# Antibody Fv design against a WYL domain-containing protein

Target, a WYL domain-containing protein from Hymenobacteraceae: MEKDLPLLDAVQEAVAHRKSVRVQYVTDIHEYLTVTAFIKDLHEEETGLVLELATGEQLRFDQLVRVGNVNSSNYDARDFTCDC

Starting Fv (chains H: and L:, each numbered sequentially; target residues take no prefix): VH: QVQLVESGGGVVRPGRSLRLSCAASGFTFSNYIMNWVRQAPGKGLEWVAYILSFTDEKYYRDSVKGRFTISRDDSKNTLYLQMNSLRTEDTAVYYCARENTGGGSSSNDLIGLDVWGLGTTVTVSS VL: DIVMTQSPLSLSVTPGEPASISCRSSQSLVNEDGYTFLDWYLQKPGHSPQLLIYLASKRASGVPDRFSGSGSGTEYTLKISRVEAEDVGVYYCMQGLQPPLTFGQGTKLEIK

Co-folded model of the target and the binder:
């Protein structure tokens, strides 16, 4: 799979260093959400790479818009920043 | 059966090089962070390095930085440790260890170094 | 680097009696989400280390319930409620919060 390497590095660093990170993602119904948590795990499933957050959420890597300060190559993260 | 088997240890003089290998079986190797941990004769455990899954990011203890290189070949399910400029202080049993972050598990638990190899012995003496 | 200090370094126990091992860290092992990255490992004579306790208090698969871990912040305890002959070996605490990962000095458990 051709991968967004900068975004993948950001995810794996968060897993390895046990630090909470801001995660912005899009849901299957095109809702844009933000959560802050450390990423407990990244693993490959049949559908691709999957993240598991400390909050209990599982996200597909392809749902990600931004992790920390690193934007997905497929999205303009300036449109998805939340001030909450 | 989940298994890690180290090889490549031996007796060498200071300043020489060795390459350790760790063959993994029974699990999806590419999903796991992999570690090297060593134990000098009669001493405690000492972490050496780890390498992330899915990327080529690596972390080392200060005393081996610049001399040792950790690497992985996910197509061969093998972890490596290239040890250059060996010193007598590097004499130890070297273990590879799997770091379990709960991947693919319903438990959501961060389980630590849950699988260890049998170790391979490196002796550096003049 | 986070320094891990164990006490005692050696322990002799009559079979059936309890044992307790302490581990102190030079800084908190609790991350921003409340997880405590403290593991306990046992190395039996002639064997590789094995994981006993992770996240300060959770038992690894196959570990008997006579083993329990407790603590938070910088002070941690491993307890064995009734020591058995198979528990002989060296016990290590380890912090997994940040690299370099660091172990305590080890506590050797022997049977009287």
């Amino acid at each position: 799979m051709e991968k967004d390497l900068p975004l993948l590095d950001a995810v794996q660093e968060a897993v390895a260093h046990r630090k909470s990170v801001r995660v912005q993602y899009v849901t299957d119904i095109h809702e844009y959400l933000t959560v802050t948590a450390f990423i407990k795990d990244l693993h490959e499933e049949e559908t691709g790479l999957v993240l598991e957050l400390a909050t209990g959420e599982q996200l597909r890597f392809d749902q990600l818009v931004r992790v920390g300060n690193v934007n997905s190559s497929n999205y303009d993260a300036r449109d998805f920043t939340c001030d909450c | 059966q989940v298994q890690l088997v180290e090889s490549g240890g031996g007796v060498v003089r200071p300043g020489r090089s060795l390459r350790l290998s760790c063959a993994a079986s029974g699990f999806t190797f590419s999903n796991y962070i992999m570690n090297w941990v060593r134990q000098a004769p009669g001493k405690g455990l000492e972490w050496v390095a780890y390498i992330l899954s899915f990327t080529d990011e690596k972390y080392y203890r200060d005393s081996v930085k610049g001399r040792f290189t950790i690497s992985r070949d996910d197509s061969k399910n093998t972890l490596y440790l290239q040890m250059n400029s060996l010193r007598t202080e590097d004499t130890a049993v070297y273990y590879c260890a799997r770091e379990n972050t709960g991947g693919g598990s319903s438990s959501n638990d961060l389980i630590g170094l849950d699988v260890w190899g049998l170790g391979t012995t490196v002796t550096v003496s003049s | 680097d986070i320094v891990m200090t164990q006490s005692p370094l050696s322990l002799s126990v009559t079979p059936g009696e309890p044992a307790s091992i302490s581990c102190r860290s030079s800084q908190s092992l609790v991350n921003e989400d409340g997880y405590t990255f403290l593991d306990w490992y046992l190395q039996k004579p002639g064997h590789s280390p094995q994981l006993l306790i992770y996240l300060a208090s959770k038992r690894a698969s196959g570990v008997p319930d006579r083993f329990s871990g407790s603590g938070s912040g910088t002070e941690y305890t491993l307890k064995i409620s009734r020591v058995e002959a198979e528990d002989v070996g060296v016990y290590y605490c380890m912090q997994g919060l940040q690299p370099p990962l660091t172990f305590g000095q080890g506590t050797k458990l022997e049977i009287k």

All structures and binding effects here come from computed models of the complex, not from measurement.

## Heavy-chain loops near the target's Lys40–Glu44 strand

Swapped into the starting design, which is the first baseline, H:N31D and H:T55S are predicted to impair binding. H:Asn31 rests against His43 and hydrogen-bonds to the Glu44 backbone, while H:Thr55 touches Leu8 and Asp9. The mutant cannot be placed reliably on the target, so either the added charge or the lost methyl group could be responsible.

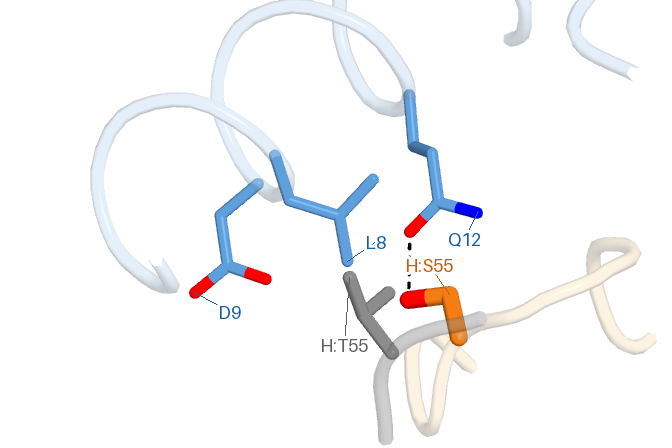
H:T55S, with the old side chain gray, the new one orange, and target Leu8, Asp9 and Gln12 blue. These views use one predicted model apiece and draw its polar contacts as dashes; the text follows the consensus of the predictions, so the two can differ.

The H:F54N, H:N108Y mutant seems, in the model, to bind less strongly than the baseline. H:Phe54 lies against Leu8, Leu42, His43, Glu44 and Leu49, and H:Asn108 makes a backbone hydrogen bond to Lys40. A small polar amide probably cannot replace the ring on this partly hydrophobic patch, but the mutant's pose is uncertain and the tyrosine may contribute.

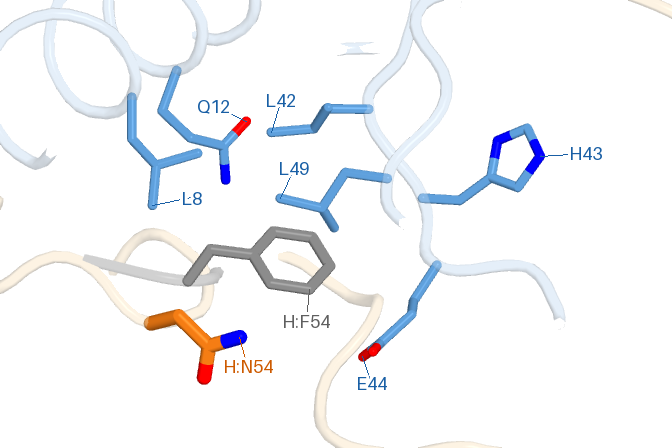
H:F54N overlaid on the baseline pose, among Leu8, Leu42, His43, Glu44 and Leu49.

Per the model, H:N31D alone probably lowers affinity. Again no dependable pose emerges. Aspartate lacks the amide that can donate a hydrogen bond to the Glu44 backbone and puts a negative charge near that acidic residue, either of which could explain the loss.

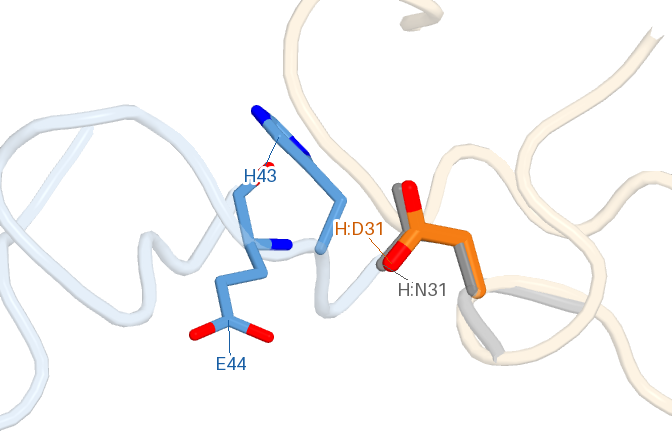
H:N31D overlaid on the baseline pose, beside His43 and Glu44.

## CDR-H2 along the target helix

H:L52M with H:S107Y: a predicted improvement, and both enter the baseline. H:Leu52 touches Gln12 and Ala16; the longer, flexible methionine also reaches Val15, and nearby H:Glu57 gains contact with Gln12. Neither serine nor tyrosine at H:107 holds a steady contact, so fuller packing on the helix is a plausible explanation, though neither replacement is tested alone.

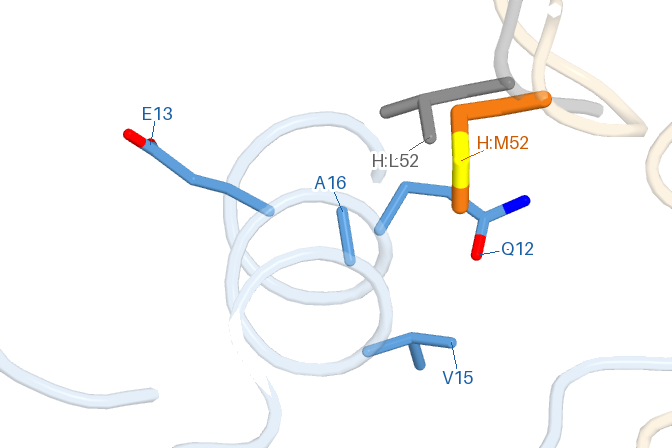
H:L52M facing Gln12, Glu13, Val15 and Ala16.

Introduced together, H:E57D and H:N108H boost predicted binding and are kept. H:Glu57 contacts the helix but sits close to the like charges of Asp9 and Glu13; the shorter aspartate gives up those contacts and stays near only Asp9. H:Asn108, by now just grazing Lys40, becomes a histidine that hydrogen-bonds to Lys40 through its backbone and both bonds to and leans on Glu52. Reduced repulsion and the new bonds may each help.

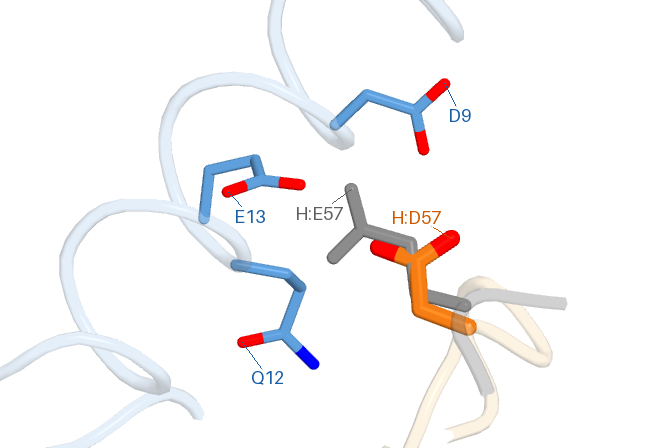
H:E57D beside Asp9, Gln12 and Glu13.

The H:M52H mutant appears in the prediction to bind far less strongly than the baseline. Methionine covers Gln12, Val15 and Ala16, whereas histidine leaves the complex without a trustworthy pose. A rigid, polar ring probably fits poorly on a surface that accepts both leucine and methionine.

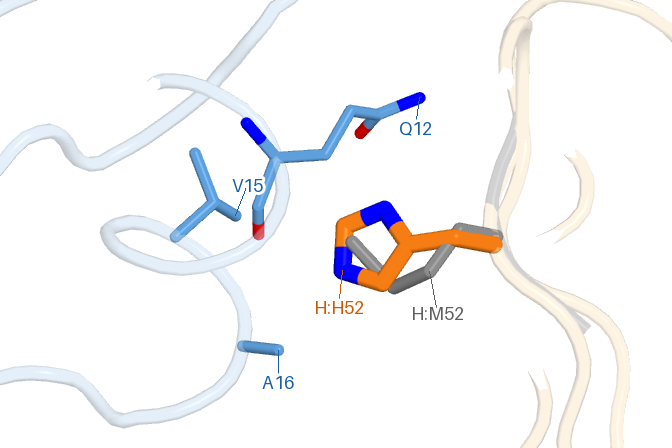
H:M52H next to Gln12, Val15 and Ala16.

According to the model, H:D57L probably boosts affinity, and it joins the baseline. Where aspartate holds a negative charge near Asp9, leucine settles against Asp9, Gln12 and Glu13. A neutral side chain can presumably use the carbon portions of these polar residues without being repelled.

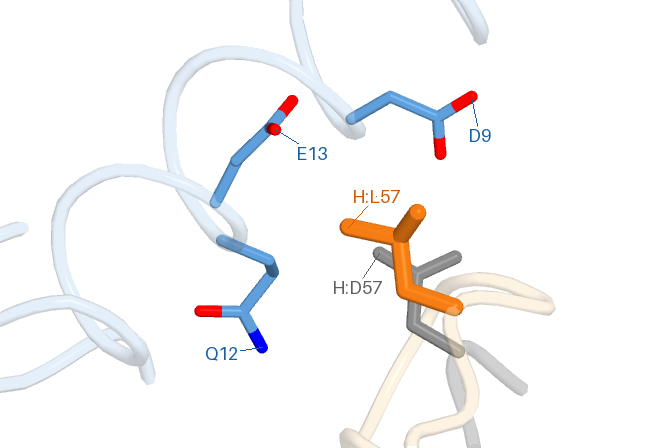
H:D57L alongside Asp9, Gln12 and Glu13.

## The light chain and CDR-H3 around Arg18 and Phe38

L:G96D with L:Q98E: probably a wash for computed binding, so the baseline stands. L:Asp96 keeps glycine's backbone hydrogen bond to Arg18 and adds a salt bridge. Meanwhile L:98 loses its faint contact with Ala16, and H:Tyr59 comes off His17. The gain and losses may cancel.

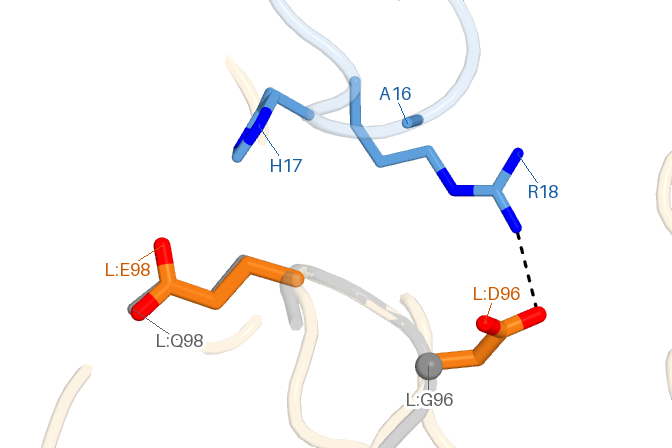
L:G96D and L:Q98E near Ala16, His17 and Arg18.

Placed in the baseline, H:S106G leaves predicted binding about the same and is not retained. Neither residue touches the target consistently, so removing the side chain probably costs little.

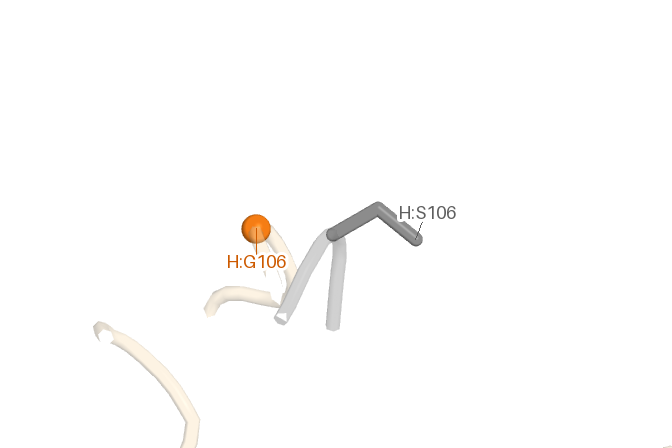
H:S106G, with no target residue near enough to draw.

The H:L110F, L:F37L mutant is expected to bind much more weakly than the baseline. H:Phe110 keeps leucine's contacts with Phe38 and Lys40 and adds Arg18. However, L:Phe37 spans Arg18 and Phe38, while its replacement reaches only Arg18, and H:Tyr59 loses His17. The new heavy-chain ring may not make up for the missing light-chain one, or may itself crowd the site.

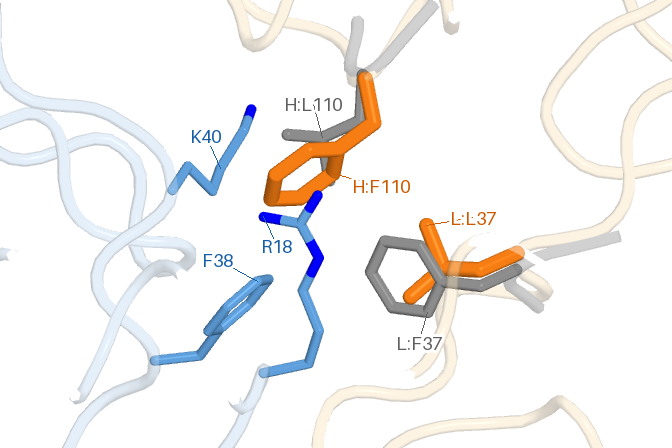
H:L110F and L:F37L around Arg18, Phe38 and Lys40.

Per the model, L:N31R, L:E32H and L:F37Y together probably lower affinity sharply. In the baseline, L:Asn31 hydrogen-bonds to the Arg18 backbone, L:Glu32 bonds to Ser20, and L:Phe37 lies on Arg18 and Phe38. The mutant's placement is unresolved. Positive charge beside Arg18, lost hydrogen bonds and an ill-fitting hydroxyl are all possible causes.

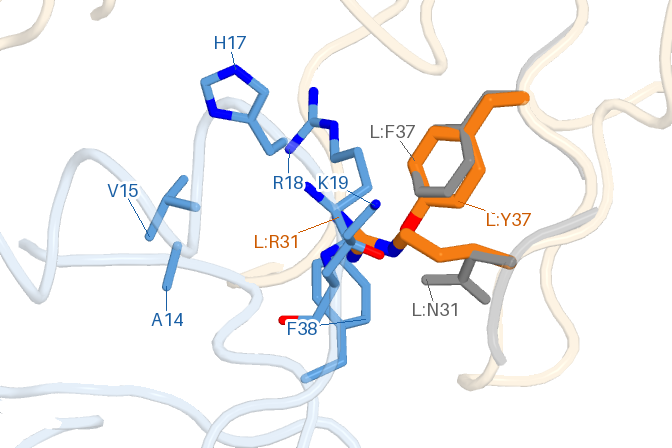
L:N31R and L:F37Y overlaid on the baseline pose, near His17, Arg18, Lys19 and Phe38.

L:D33L with L:F37E: a large predicted impairment. L:Asp33 hydrogen-bonds to Ser20 and touches Phe38 and Ala54. A leucine side chain cannot make that bond, and glutamate at L:37 removes the ring against Arg18 and Phe38. Either loss could matter, but the model offers no reliable arrangement to inspect.

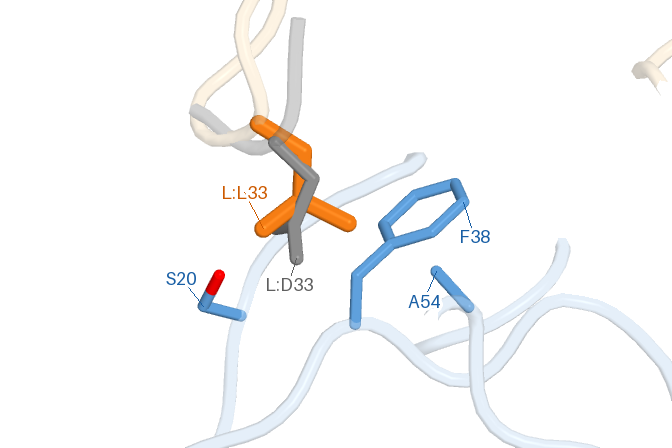
L:D33L beside Ser20, Phe38 and Ala54.

Swapped into the baseline, H:E99L, H:L110P and L:Q98E boost modelled binding, and all three are carried forward. H:Glu99 forms a salt bridge with Arg18, which leucine only brushes. Proline at H:110 preserves the contacts with Phe38 and Lys40, and L:98 remains marginal at Ala16. These contacts do not explain the gain; a stiffer CDR-H3 is one possibility.

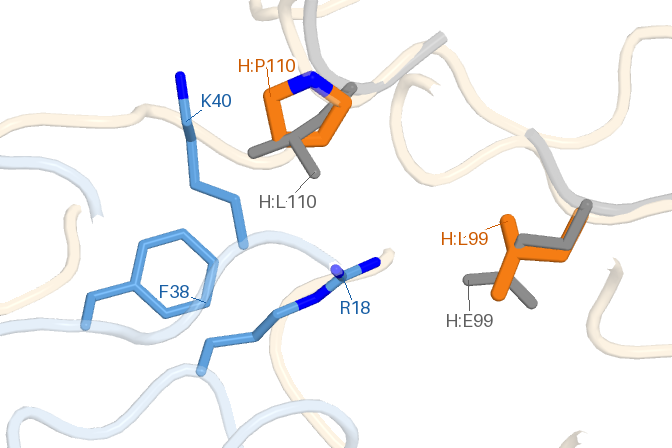
H:L110P and H:E99L near Arg18, Phe38 and Lys40.

## Heavy-chain contacts at Glu13 and Asp41

The H:L57K, L:Y35F mutant seems, as modelled, to bind far less strongly than the baseline. Lysine forms a salt bridge with Glu13 but gives up leucine's packing on Asp9 and Gln12, while L:Phe35 keeps Phe38 and trades Lys40 for Ala54. Elsewhere, H:Met52 loses Val15, and the backbone bonds from H:Ser53 to Gln12 and H:His108 to Lys40 disappear, although H:Phe54 and H:Thr55 gain contacts with Gln12. This wider rearrangement, whichever replacement drives it, may outweigh the salt bridge.

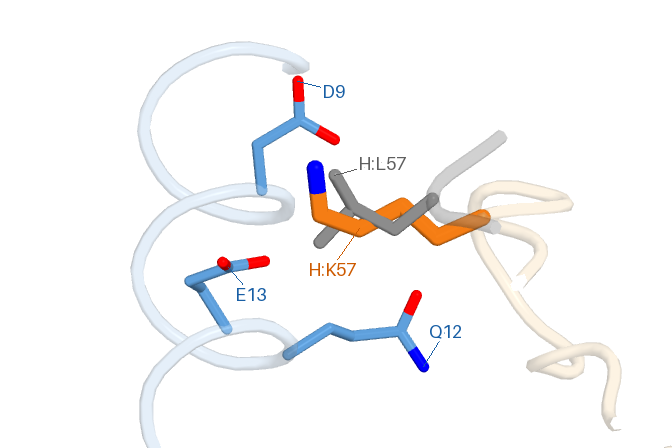
H:L57K facing Asp9, Gln12 and Glu13.

By the model's account, H:T101E probably lowers affinity. Threonine touches Asp41 and hydrogen-bonds to it. Glutamate still touches Asp41 but exchanges that bond for a salt bridge with Arg18, and H:Thr55 gains a hydrogen bond to Asp9. Setting a carboxylate against Asp41 in place of a donor likely costs more than these additions return.

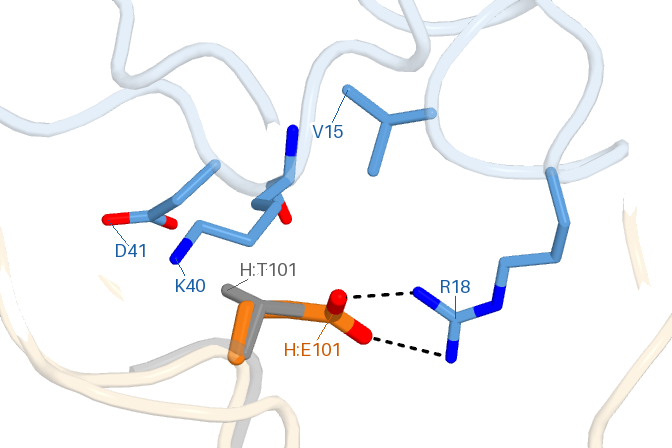
H:T101E among Val15, Arg18, Lys40 and Asp41.

H:Y59H with H:S105N: a severe impairment in predicted binding. H:Tyr59 hydrogen-bonds to Glu13 and lies against Ala16 and His17, all of which the shorter histidine scarcely reaches. H:Ser105 makes a backbone hydrogen bond to Glu52, whereas asparagine has no lasting contact. H:Thr55 again gains a bond to Asp9, apparently too little to offset the losses at these two sites.

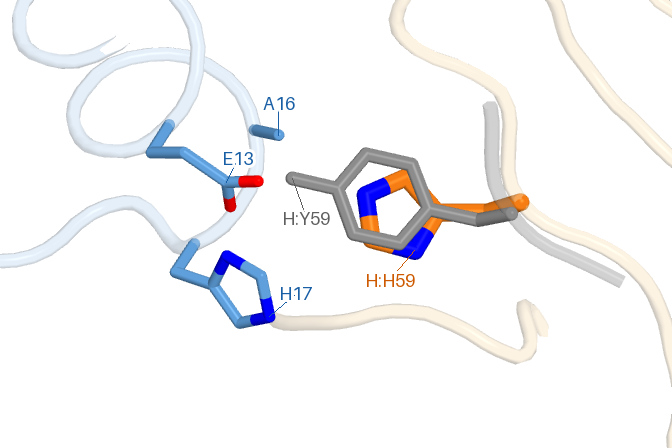
H:Y59H beside Glu13, Ala16 and His17.

## The whole interface

The best design carries H:L52M, H:E57L, H:E99L, H:S107Y, H:N108H, H:L110P and L:Q98E. Its interface is modelled with confidence, and it is predicted to bind far better than the starting Fv.

Final sequence: VH: QVQLVESGGGVVRPGRSLRLSCAASGFTFSNYIMNWVRQAPGKGLEWVAYIMSFTDLKYYRDSVKGRFTISRDDSKNTLYLQMNSLRTEDTAVYYCARLNTGGGSSYHDPIGLDVWGLGTTVTVSS VL: DIVMTQSPLSLSVTPGEPASISCRSSQSLVNEDGYTFLDWYLQKPGHSPQLLIYLASKRASGVPDRFSGSGSGTEYTLKISRVEAEDVGVYYCMQGLEPPLTFGQGTKLEIK

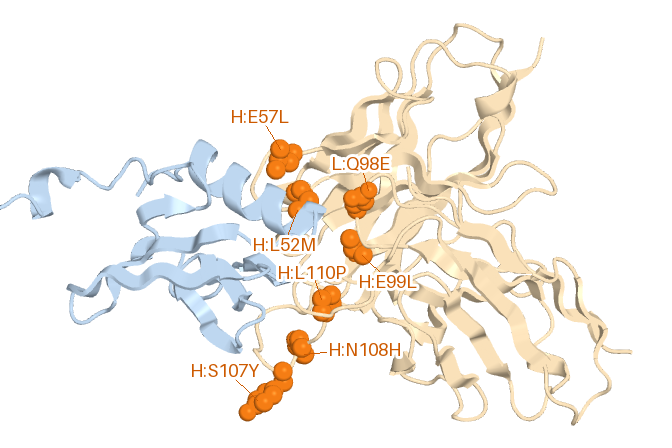
The final complex, with the target pale blue, the Fv pale orange, and side chains that differ from the start as orange spheres.

Along the target helix, the predictions favor uncharged side chains that pack: methionine rather than histidine at H:52, over Gln12, Val15 and Ala16, and leucine rather than an acid at H:57, by Asp9 and Glu13. Along the strand, they favor neutral hydrogen-bond donors, H:Asn31 at Glu44 and H:Thr101 at Asp41.

Other preferences are less certain because they rest on combined replacements. The favored designs keep the aromatic rings of H:Phe54 by Leu42 and Leu49, H:Tyr59 by Ala16 and His17, and L:Tyr35 and L:Phe37 on Phe38. They also keep polar L:Asn31, L:Glu32 and L:Asp33 for hydrogen bonds around Arg18 and Ser20, and the best places H:His108 and H:Pro110 at Lys40.

The predictions argue against putting acids beside the target's acids, shrinking the aromatic contacts, and trading existing packing or hydrogen bonds for a salt bridge. No mutant that adds a salt bridge improves predicted binding.